# Antibody Fv substitutions against the mRNA interferase HicA

Target, HicA from Actinomycetes: MKLDKLIRTLRKIAKSHGAELVLVRHGASHDVVRLGTVQFTIPRHREINERTAKAIIRIAEGACR

Starting Fv, numbered sequentially along each chain: VH: EVQLQQSGAELVRPGSSVKISCKGSGYTFTSILFNWVKQRPGQGLEWIGQIYLGDGDINYNGKFKGKATLTADKSSSTAYMQLSSLTSEDSAVYFCASSTNNYGNVLAFWGQGTSVTVSS VL: DIVLTQSPASLTVSLGQRATISCRASESVSRLYPNNLHWYQQKPGQPPKLLIYRASRLASGIPARFSGSGSRTDFTLTINPVEADDVATYYCQQTFSVPLTFGGGTKLEIK

Here is the predicted structure of the unmutated complex.
Amino acid sequence: MKLDKLIRTLRKIAKSHGAELVLVRHGASHDVVRLGTVQFTIPRHREINERTAKAIIRIAEGACR
Amino acid sequence: EVQLQQSGAELVRPGSSVKISCKGSGYTFTSILFNWVKQRPGQGLEWIGQIYLGDGDINYNGKFKGKATLTADKSSSTAYMQLSSLTSEDSAVYFCASSTNNYGNVLAFWGQGTSVTVSS
Amino acid sequence: DIVLTQSPASLTVSLGQRATISCRASESVSRLYPNNLHWYQQKPGQPPKLLIYRASRLASGIPARFSGSGSRTDFTLTINPVEADDVATYYCQQTFSVPLTFGGGTKLEIK
């Protein structure tokens, strides 16, 4: 999955629950982000492994319960 | 409220080093991201780098690699910046600044600044 | 590195008038995350003070006469009405990518 698509997916999840995806800081090889009260990381690569992308989406969906 | 308290003014000779500090207090988050910013007299703002107190992760402006060294002491919530091989170009006010989770990656809180004067 | 170009470099306005300050980024600061562009006020001898974050959100304790707008590469800070206390230099800053960068500043004076 492309990084752009993953971020758009996360922003869509956030918007549908009245939340915002916020960049908290840059890491060495990842971005630290927050959705609601949940903080997690996104790898800084053009292509994201599908297992990794699905895990990140699950975190974002769980943050919005 | 988050407060950032910086160490006092420094008058130093060319070729020497100086280490300035920034102590954070009053935050309710698990850790703090310290940023360092340079301002020469009558000039604009220049980002030097940042250090995350939680794990020691550092980003430098490549322009300041070799000039600035960032460290932190987690137990005292204090960030340090060492400036090496000082020249007159290093004479400036140096600010520390931080963010909170509410603002994201934004410099919401600023220290009072530390004046460094390099004179022969 | 993302270059931020502010215009004008200085402006003089009358009390009660509207001041408009522009910040143009050399590349989009809104592509992945929402509008990573922020505005600061700095008075002589003081540290910068956050006014506006993520282009349009008003920082805590900042009067509503300050506002921000824009996206991608073009951003605006508006002060309306201008008051005597607004004499300062204003900076935009991006946090989209490392290194973090500031605009060159805009000095506001009141006649």
């Amino acid at each position: 999955m492309k990084l752009d698509k993953l971020i758009r997916t996360l922003r869509k999840i956030a918007k549908s629950h009245g939340a915002e995806l916020v960049l908290v800081r840059h890491g060495a090889s990842h971005d630290v982000v927050r959705l609601g009260t949940v903080q997690f990381t996104i790898p800084r690569h053009r292509e994201i492994n599908e297992r990794t992308a699905k895990a990140i989406i699950r975190i974002a969906e769980g943050a919005c319960r | 409220e988050v407060q950032l308290q910086q160490s006092g003014a420094e008058l130093v000779r060319p070729g020497s080093s100086v280490k300035i500090s920034c102590k954070g207090s009053g935050y309710t988050f698990t850790s703090i991201l310290f940023n360092w910013v340079k301002q020469r007299p009558g000039q604009g703002l220049e980002w030097i780098g940042q250090i995350y107190l939680g794990d020691g992760d550092i980003n430098y402006n490549g322009k300041f690699k070799g000039k600035a060294t960032l460290t932190a002491d987690k137990s005292s919530s204090t960030a340090y910046m060492q400036l090496s091989s000082l020249t007159s170009e290093d004479s400036a006010v140096y600010f520390c600044a931080s963010s909170t989770n509410n603002y994201g990656n934004v410099l919401a809180f600023w220290g009072q600044g530390t004046s460094v004067t390099v004179s022969s | 590195d993302i270059v931020l170009t502010q215009s004008p470099a200085s402006l003089t306005v009358s009390l009660g008038q509207r001041a408009t300050i522009s910040c143009r980024a050399s590349e989009s600061v809104s592509r992945l995350y929402p509008n990573n562009l922020h505005w600061y006020q700095q008075k002589p001898g003081q540290p910068p003070k956050l006014l506006i974050y993520r282009a349009s959100r008003l920082a805590s304790g900042i009067p509503a006469r300050f506002s921000g707008s824009g996206s991608r590469t073009d951003f605006t800070l508006t002060i309306n009405p201008v008051e005597a206390d607004d004499v300062a230099t204003y900076y935009c800053q991006q946090t989209f990518s490392v290194p973090l960068t500031f605009g060159g500043g805009t000095k506001l004076e009141i006649k």

All structures here are computer models, and the effects on binding are predicted from them rather than measured.

## Heavy-chain N101→P and N105→T

Together, heavy-chain N101→P and N105→T in CDR-H3 are expected to enhance affinity. Proline keeps the backbone hydrogen bond to target R34, with less packing. Threonine preserves the backbone pairing with target L23 and rests against both L23 and V24, plausibly because its branched side chain suits this hydrophobic strand. Either substitution could be responsible, and this candidate becomes the reference for further changes.

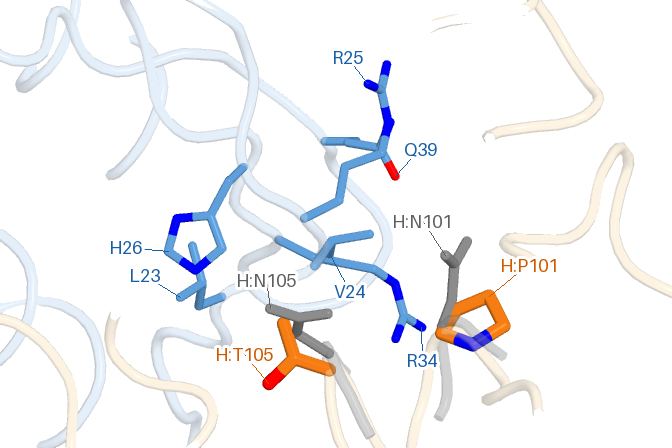
Heavy-chain N101→P and N105→T near target L23, V24 and R34, with old side chains gray, new ones orange and target residues blue. Each close-up shows one of several predicted models, with close polar atoms joined by dashes; the text counts only contacts that most of the models share.

## Light-chain V29→L and N36→Q

Light-chain V29→L and N36→Q in CDR-L1 are predicted to enhance affinity. Position 29 has no lasting target contact in either form, position 36 still only grazes target L23, and heavy-chain P101 loses its hydrogen bond to target R34. The contacts do not explain the gain. Both substitutions join the reference.

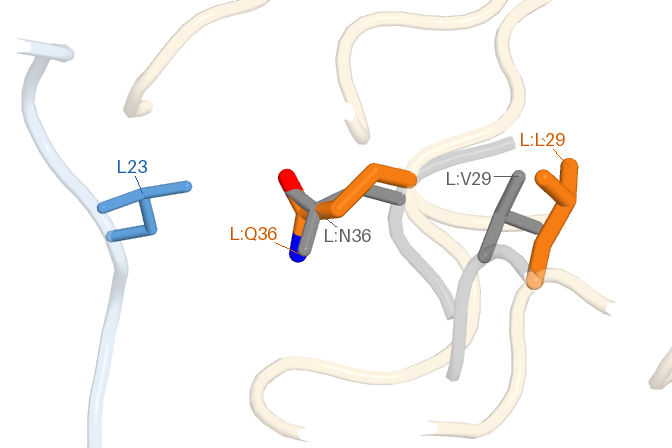
Light-chain V29→L and N36→Q, shown with target L23.

## Light-chain R31→K and Y33→N

With light-chain R31→K and Y33→N, expected affinity falls sharply. In CDR-L1, Y33 lies against target I7, L21, L23 and V33 and hydrogen-bonds to target D31, whereas the small, polar asparagine scarcely reaches L23. Lysine keeps arginine's charge but loses its salt bridge to target D4. Either loss could matter, and the reference stands.

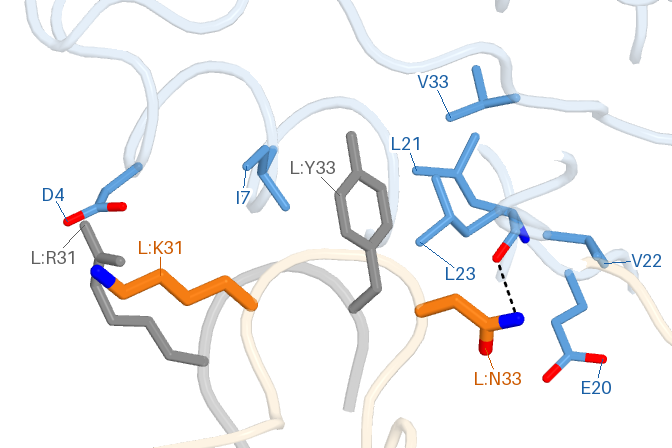
Light-chain R31→K and Y33→N beside target D4, I7, L21, L23 and V33.

## Heavy-chain L33→E and G104→E, light-chain R54→W

Combining heavy-chain L33→E and G104→E with light-chain R54→W is expected to reduce affinity. Heavy-chain E104 gains a salt bridge to target R34 and contact with V22 and V24, but neighbouring T105 loses its backbone bond to target L23. Heavy-chain E33 gives up leucine's packing against target R25. In light-chain CDR-L2, both positions 54 and 57 lose their salt bridges to target E20. The losses appear to outweigh the gains, and nothing is kept.

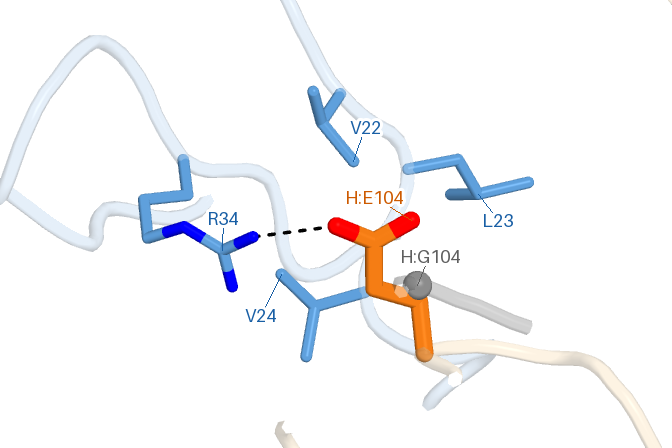
Heavy-chain G104→E beside target V22, L23, V24 and R34.

## Light-chain Y33→M and T95→L

A large reduction in affinity is predicted for light-chain Y33→M and T95→L. Methionine still meets target L21 and L23 but lacks tyrosine's contacts with I7, D31 and V33. Leucine, in CDR-L3, retains the backbone hydrogen bond to target H26 and adds packing there. The missing aromatic ring is the likelier cause, suggesting that hydrophobicity alone is insufficient. The reference is unchanged.

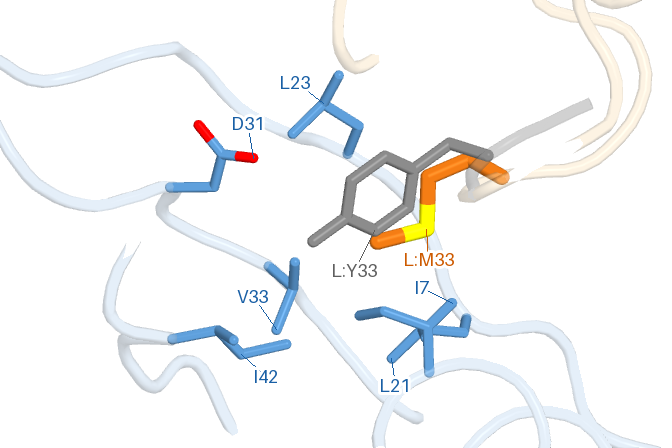
Light-chain Y33→M among target I7, L21, L23, D31 and V33.

## Heavy-chain Y52→W, light-chain L32→I

Heavy-chain Y52→W with light-chain L32→I is expected to reduce affinity. Tryptophan lies against target R25 as tyrosine does. Leucine spans L3, D4 and I7 on the target helix, while isoleucine holds only L3, perhaps because branching nearer the backbone fits less well. Neither substitution is carried forward.

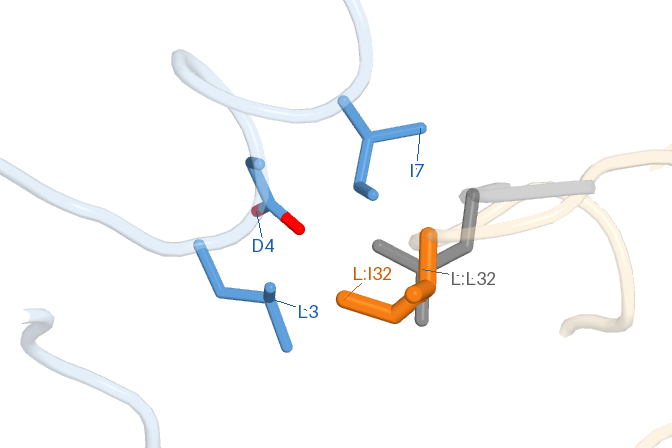
Light-chain L32→I next to target L3, D4 and I7.

## Heavy-chain T105→S, light-chain L32→E

Predicted affinity drops greatly with heavy-chain T105→S and light-chain L32→E. Serine, lacking threonine's methyl group, loses both the packing and the backbone bond with target L23. Glutamate still touches target L3 and I7, but adjacent light-chain R31 loses its salt bridge to target D4, possibly because the new carboxylate repels that aspartate. The candidate is set aside.

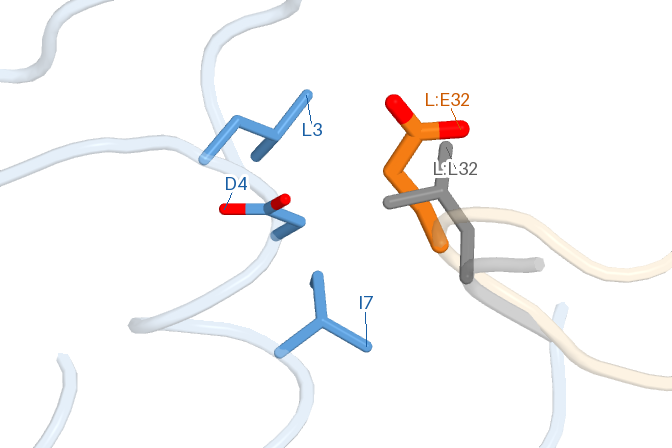
Light-chain L32→E with target L3, D4 and I7.

## Heavy-chain P101→H and T105→Y

Heavy-chain P101→H and T105→Y are expected to leave affinity about the same. Histidine stays against target R34 and restores the backbone hydrogen bond to it. Tyrosine keeps the backbone pairing with target L23 and extends along V24, R25 and H26. The broader contact brings no clear predicted benefit, so the reference keeps proline and threonine.

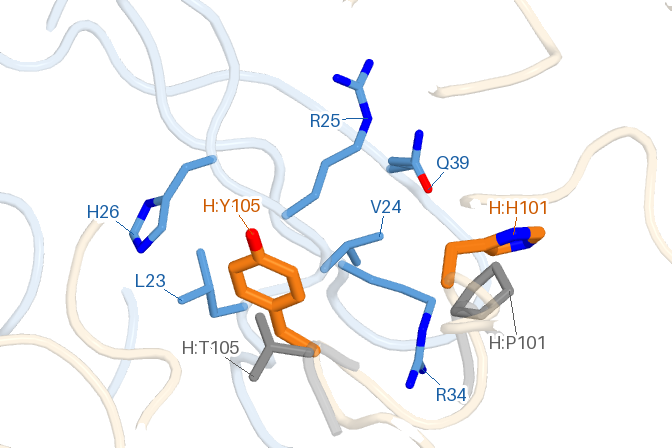
Heavy-chain P101→H and T105→Y near target L23 through H26 and R34.

## Heavy-chain Y52→S, N59→H and G104→P

The candidate with heavy-chain Y52→S, N59→H and G104→P is predicted to reduce affinity substantially. In CDR-H2, serine loses most of tyrosine's contact with target R25, while histidine keeps the bond to the target H26 backbone and adds contact with G27. Proline meets target V22, but heavy-chain T105 no longer pairs with target L23, perhaps because proline restricts the loop's shape. The reference stays.

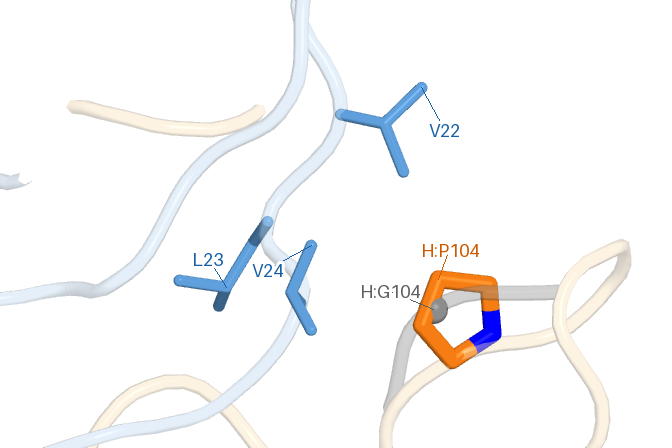
Heavy-chain G104→P alongside target V22, L23 and V24.

## Heavy-chain G104→M, light-chain Q36→L

Heavy-chain G104→M plus light-chain Q36→L is expected to reduce affinity. Where glycine only skims the target strand, methionine bonds backbone to backbone with V24 and lies against V24 and R25. Leucine sits more snugly on target L23 than glutamine does. Nearby contacts shift: heavy-chain N102 replaces P101 against target R34, and heavy-chain T105 loses its bond to target L23. The original loop arrangement may be worth more than the new contacts, and the reference is retained.

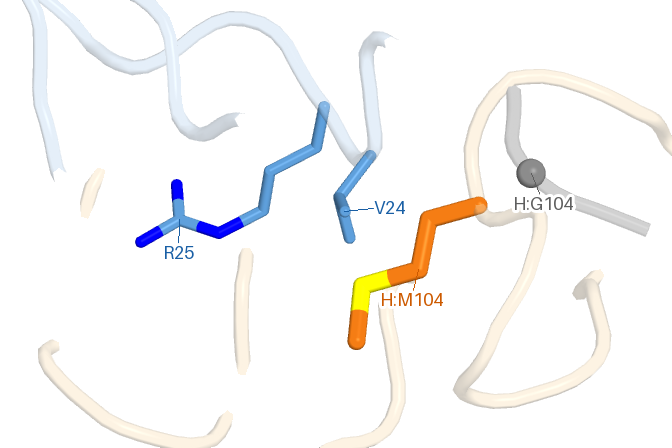
Heavy-chain G104→M near target V24 and R25, with the old binder laid onto the new pose.

## Heavy-chain D57→G, light-chain Y33→R and R54→E

Much lower affinity is expected from heavy-chain D57→G with light-chain Y33→R and R54→E. The candidate cannot be placed reliably on the target, so its contacts are unknown. The replaced residues supply salt bridges to target R25 and E20 and cover the hydrophobic patch around target L23. Arginine on that patch and glutamate near E20 are both plausibly unfavourable. None is adopted.

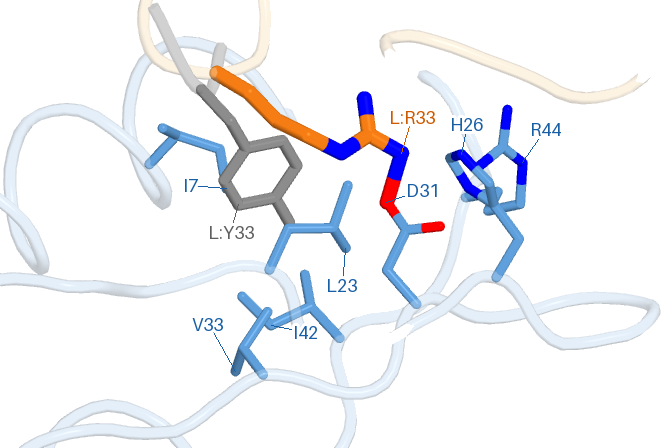
Light-chain Y33→R, shown with target I7, L23, D31 and V33.

## Heavy-chain D57→Y, T100→D and N102→T

Heavy-chain D57→Y, T100→D and N102→T are expected to enhance affinity. Tyrosine trades aspartate's salt bridge with target R25 for packing against R25 and G27 and a hydrogen bond to the A28 backbone. Its ring and hydroxyl may suit this target loop, where small residues leave the backbone accessible. In CDR-H3, positions 100 and 102 make little or no target contact before or after.

Elsewhere, heavy-chain Y52 gains contact with target V24 and a hydrogen bond to target Q39, while light-chain Y33 lets go of target D31. All three substitutions enter the reference, with their separate contributions unresolved.

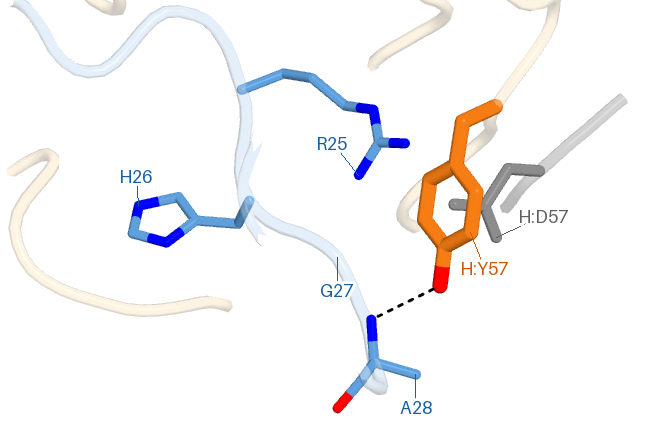
Heavy-chain D57→Y beside target R25, H26, G27 and A28.

## Light-chain T95→I and F96→W

Light-chain T95→I and F96→W in CDR-L3 are predicted to reduce affinity strongly. Isoleucine keeps the backbone hydrogen bond to target H26, and tryptophan makes one where phenylalanine has only glancing contact. Light-chain Y33 also regains its bond to target D31. These contacts leave the decline unexplained, and the reference stands.

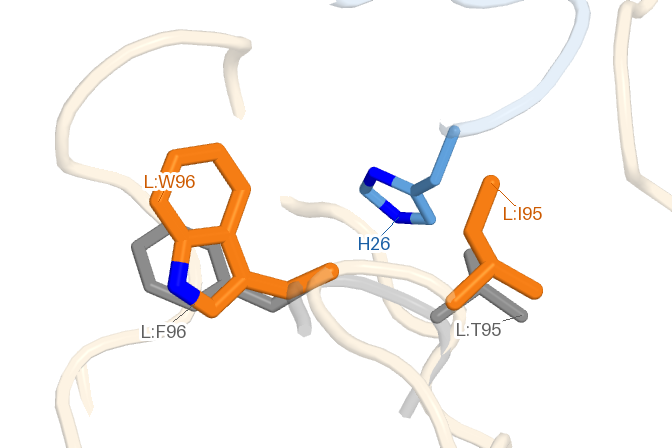
Light-chain T95→I and F96→W next to target H26.

## Heavy-chain S31→D and Y57→D

Affinity is expected to decline with heavy-chain S31→D and Y57→D. Position 31, in CDR-H1, has no persistent target contact either way. Aspartate at 57 recovers the salt bridge to target R25 but forfeits the contacts with G27 and A28. This supports a preference for tyrosine, although the added charge at 31 could also contribute. The reference keeps S31 and Y57.

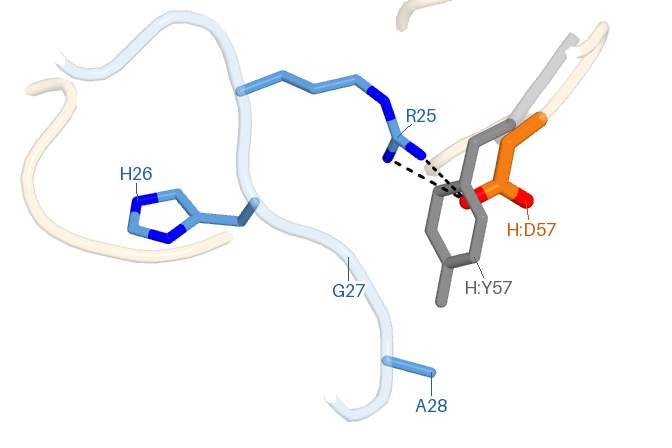
Heavy-chain Y57→D with target R25 through A28.

## Heavy-chain D55→S and G104→T

Heavy-chain D55→S and G104→T are expected to reduce affinity greatly. The modelled placement is too uncertain to assign new contacts. Serine removes a charge that pairs with target R25, and threonine may crowd CDR-H3 where glycine passes the target strand. Neither is kept.

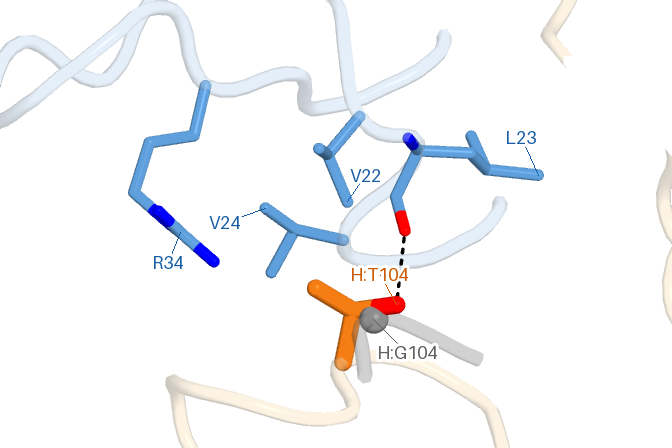
Heavy-chain G104→T, shown with target V22, L23, V24 and R34.

## The resulting design

The best design carries heavy-chain D57→Y, T100→D, N101→P, N102→T and N105→T, with light-chain V29→L and N36→Q. Its predicted affinity is far above that of the starting Fv, and its interface is modelled with moderate confidence.

Final sequence: VH: EVQLQQSGAELVRPGSSVKISCKGSGYTFTSILFNWVKQRPGQGLEWIGQIYLGDGYINYNGKFKGKATLTADKSSSTAYMQLSSLTSEDSAVYFCASSDPTYGTVLAFWGQGTSVTVSS VL: DIVLTQSPASLTVSLGQRATISCRASESLSRLYPNQLHWYQQKPGQPPKLLIYRASRLASGIPARFSGSGSRTDFTLTINPVEADDVATYYCQQTFSVPLTFGGGTKLEIK

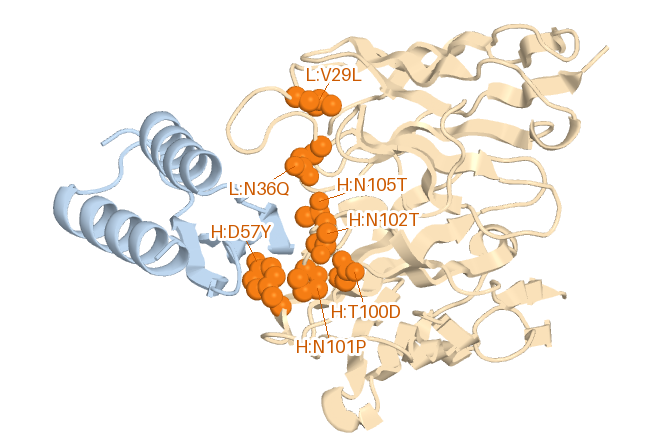
The whole final complex, with the target pale blue, the binder pale orange and side chains that differ from the start as orange spheres.

## What the predictions favor against HicA

Because substitutions come in groups, preferences at single positions are inferences. In the light chain, the predictions favor aromatic Y33 on target I7, L23 and V33, leucine at 32 against the target helix, and arginines at 31, 54 and 57 facing acidic target D4 and E20. Light-chain T95 and V98 meet target H26.

In the heavy chain, they favor surrounding target R25 with acidic D55 and tyrosines at 52 and 57, while N59 bonds to the target H26 backbone. Heavy-chain position 105 should pair its backbone with target L23, as it does with threonine or tyrosine, and position 104 is best left as glycine.

The predictions argue against replacing light-chain Y33, placing acids near target D4 or E20, and enlarging light-chain T95 and F96 together. They also disfavor a side chain at heavy-chain 104: wherever it can be modelled reliably, its added contacts come with loss of the backbone bond to target L23.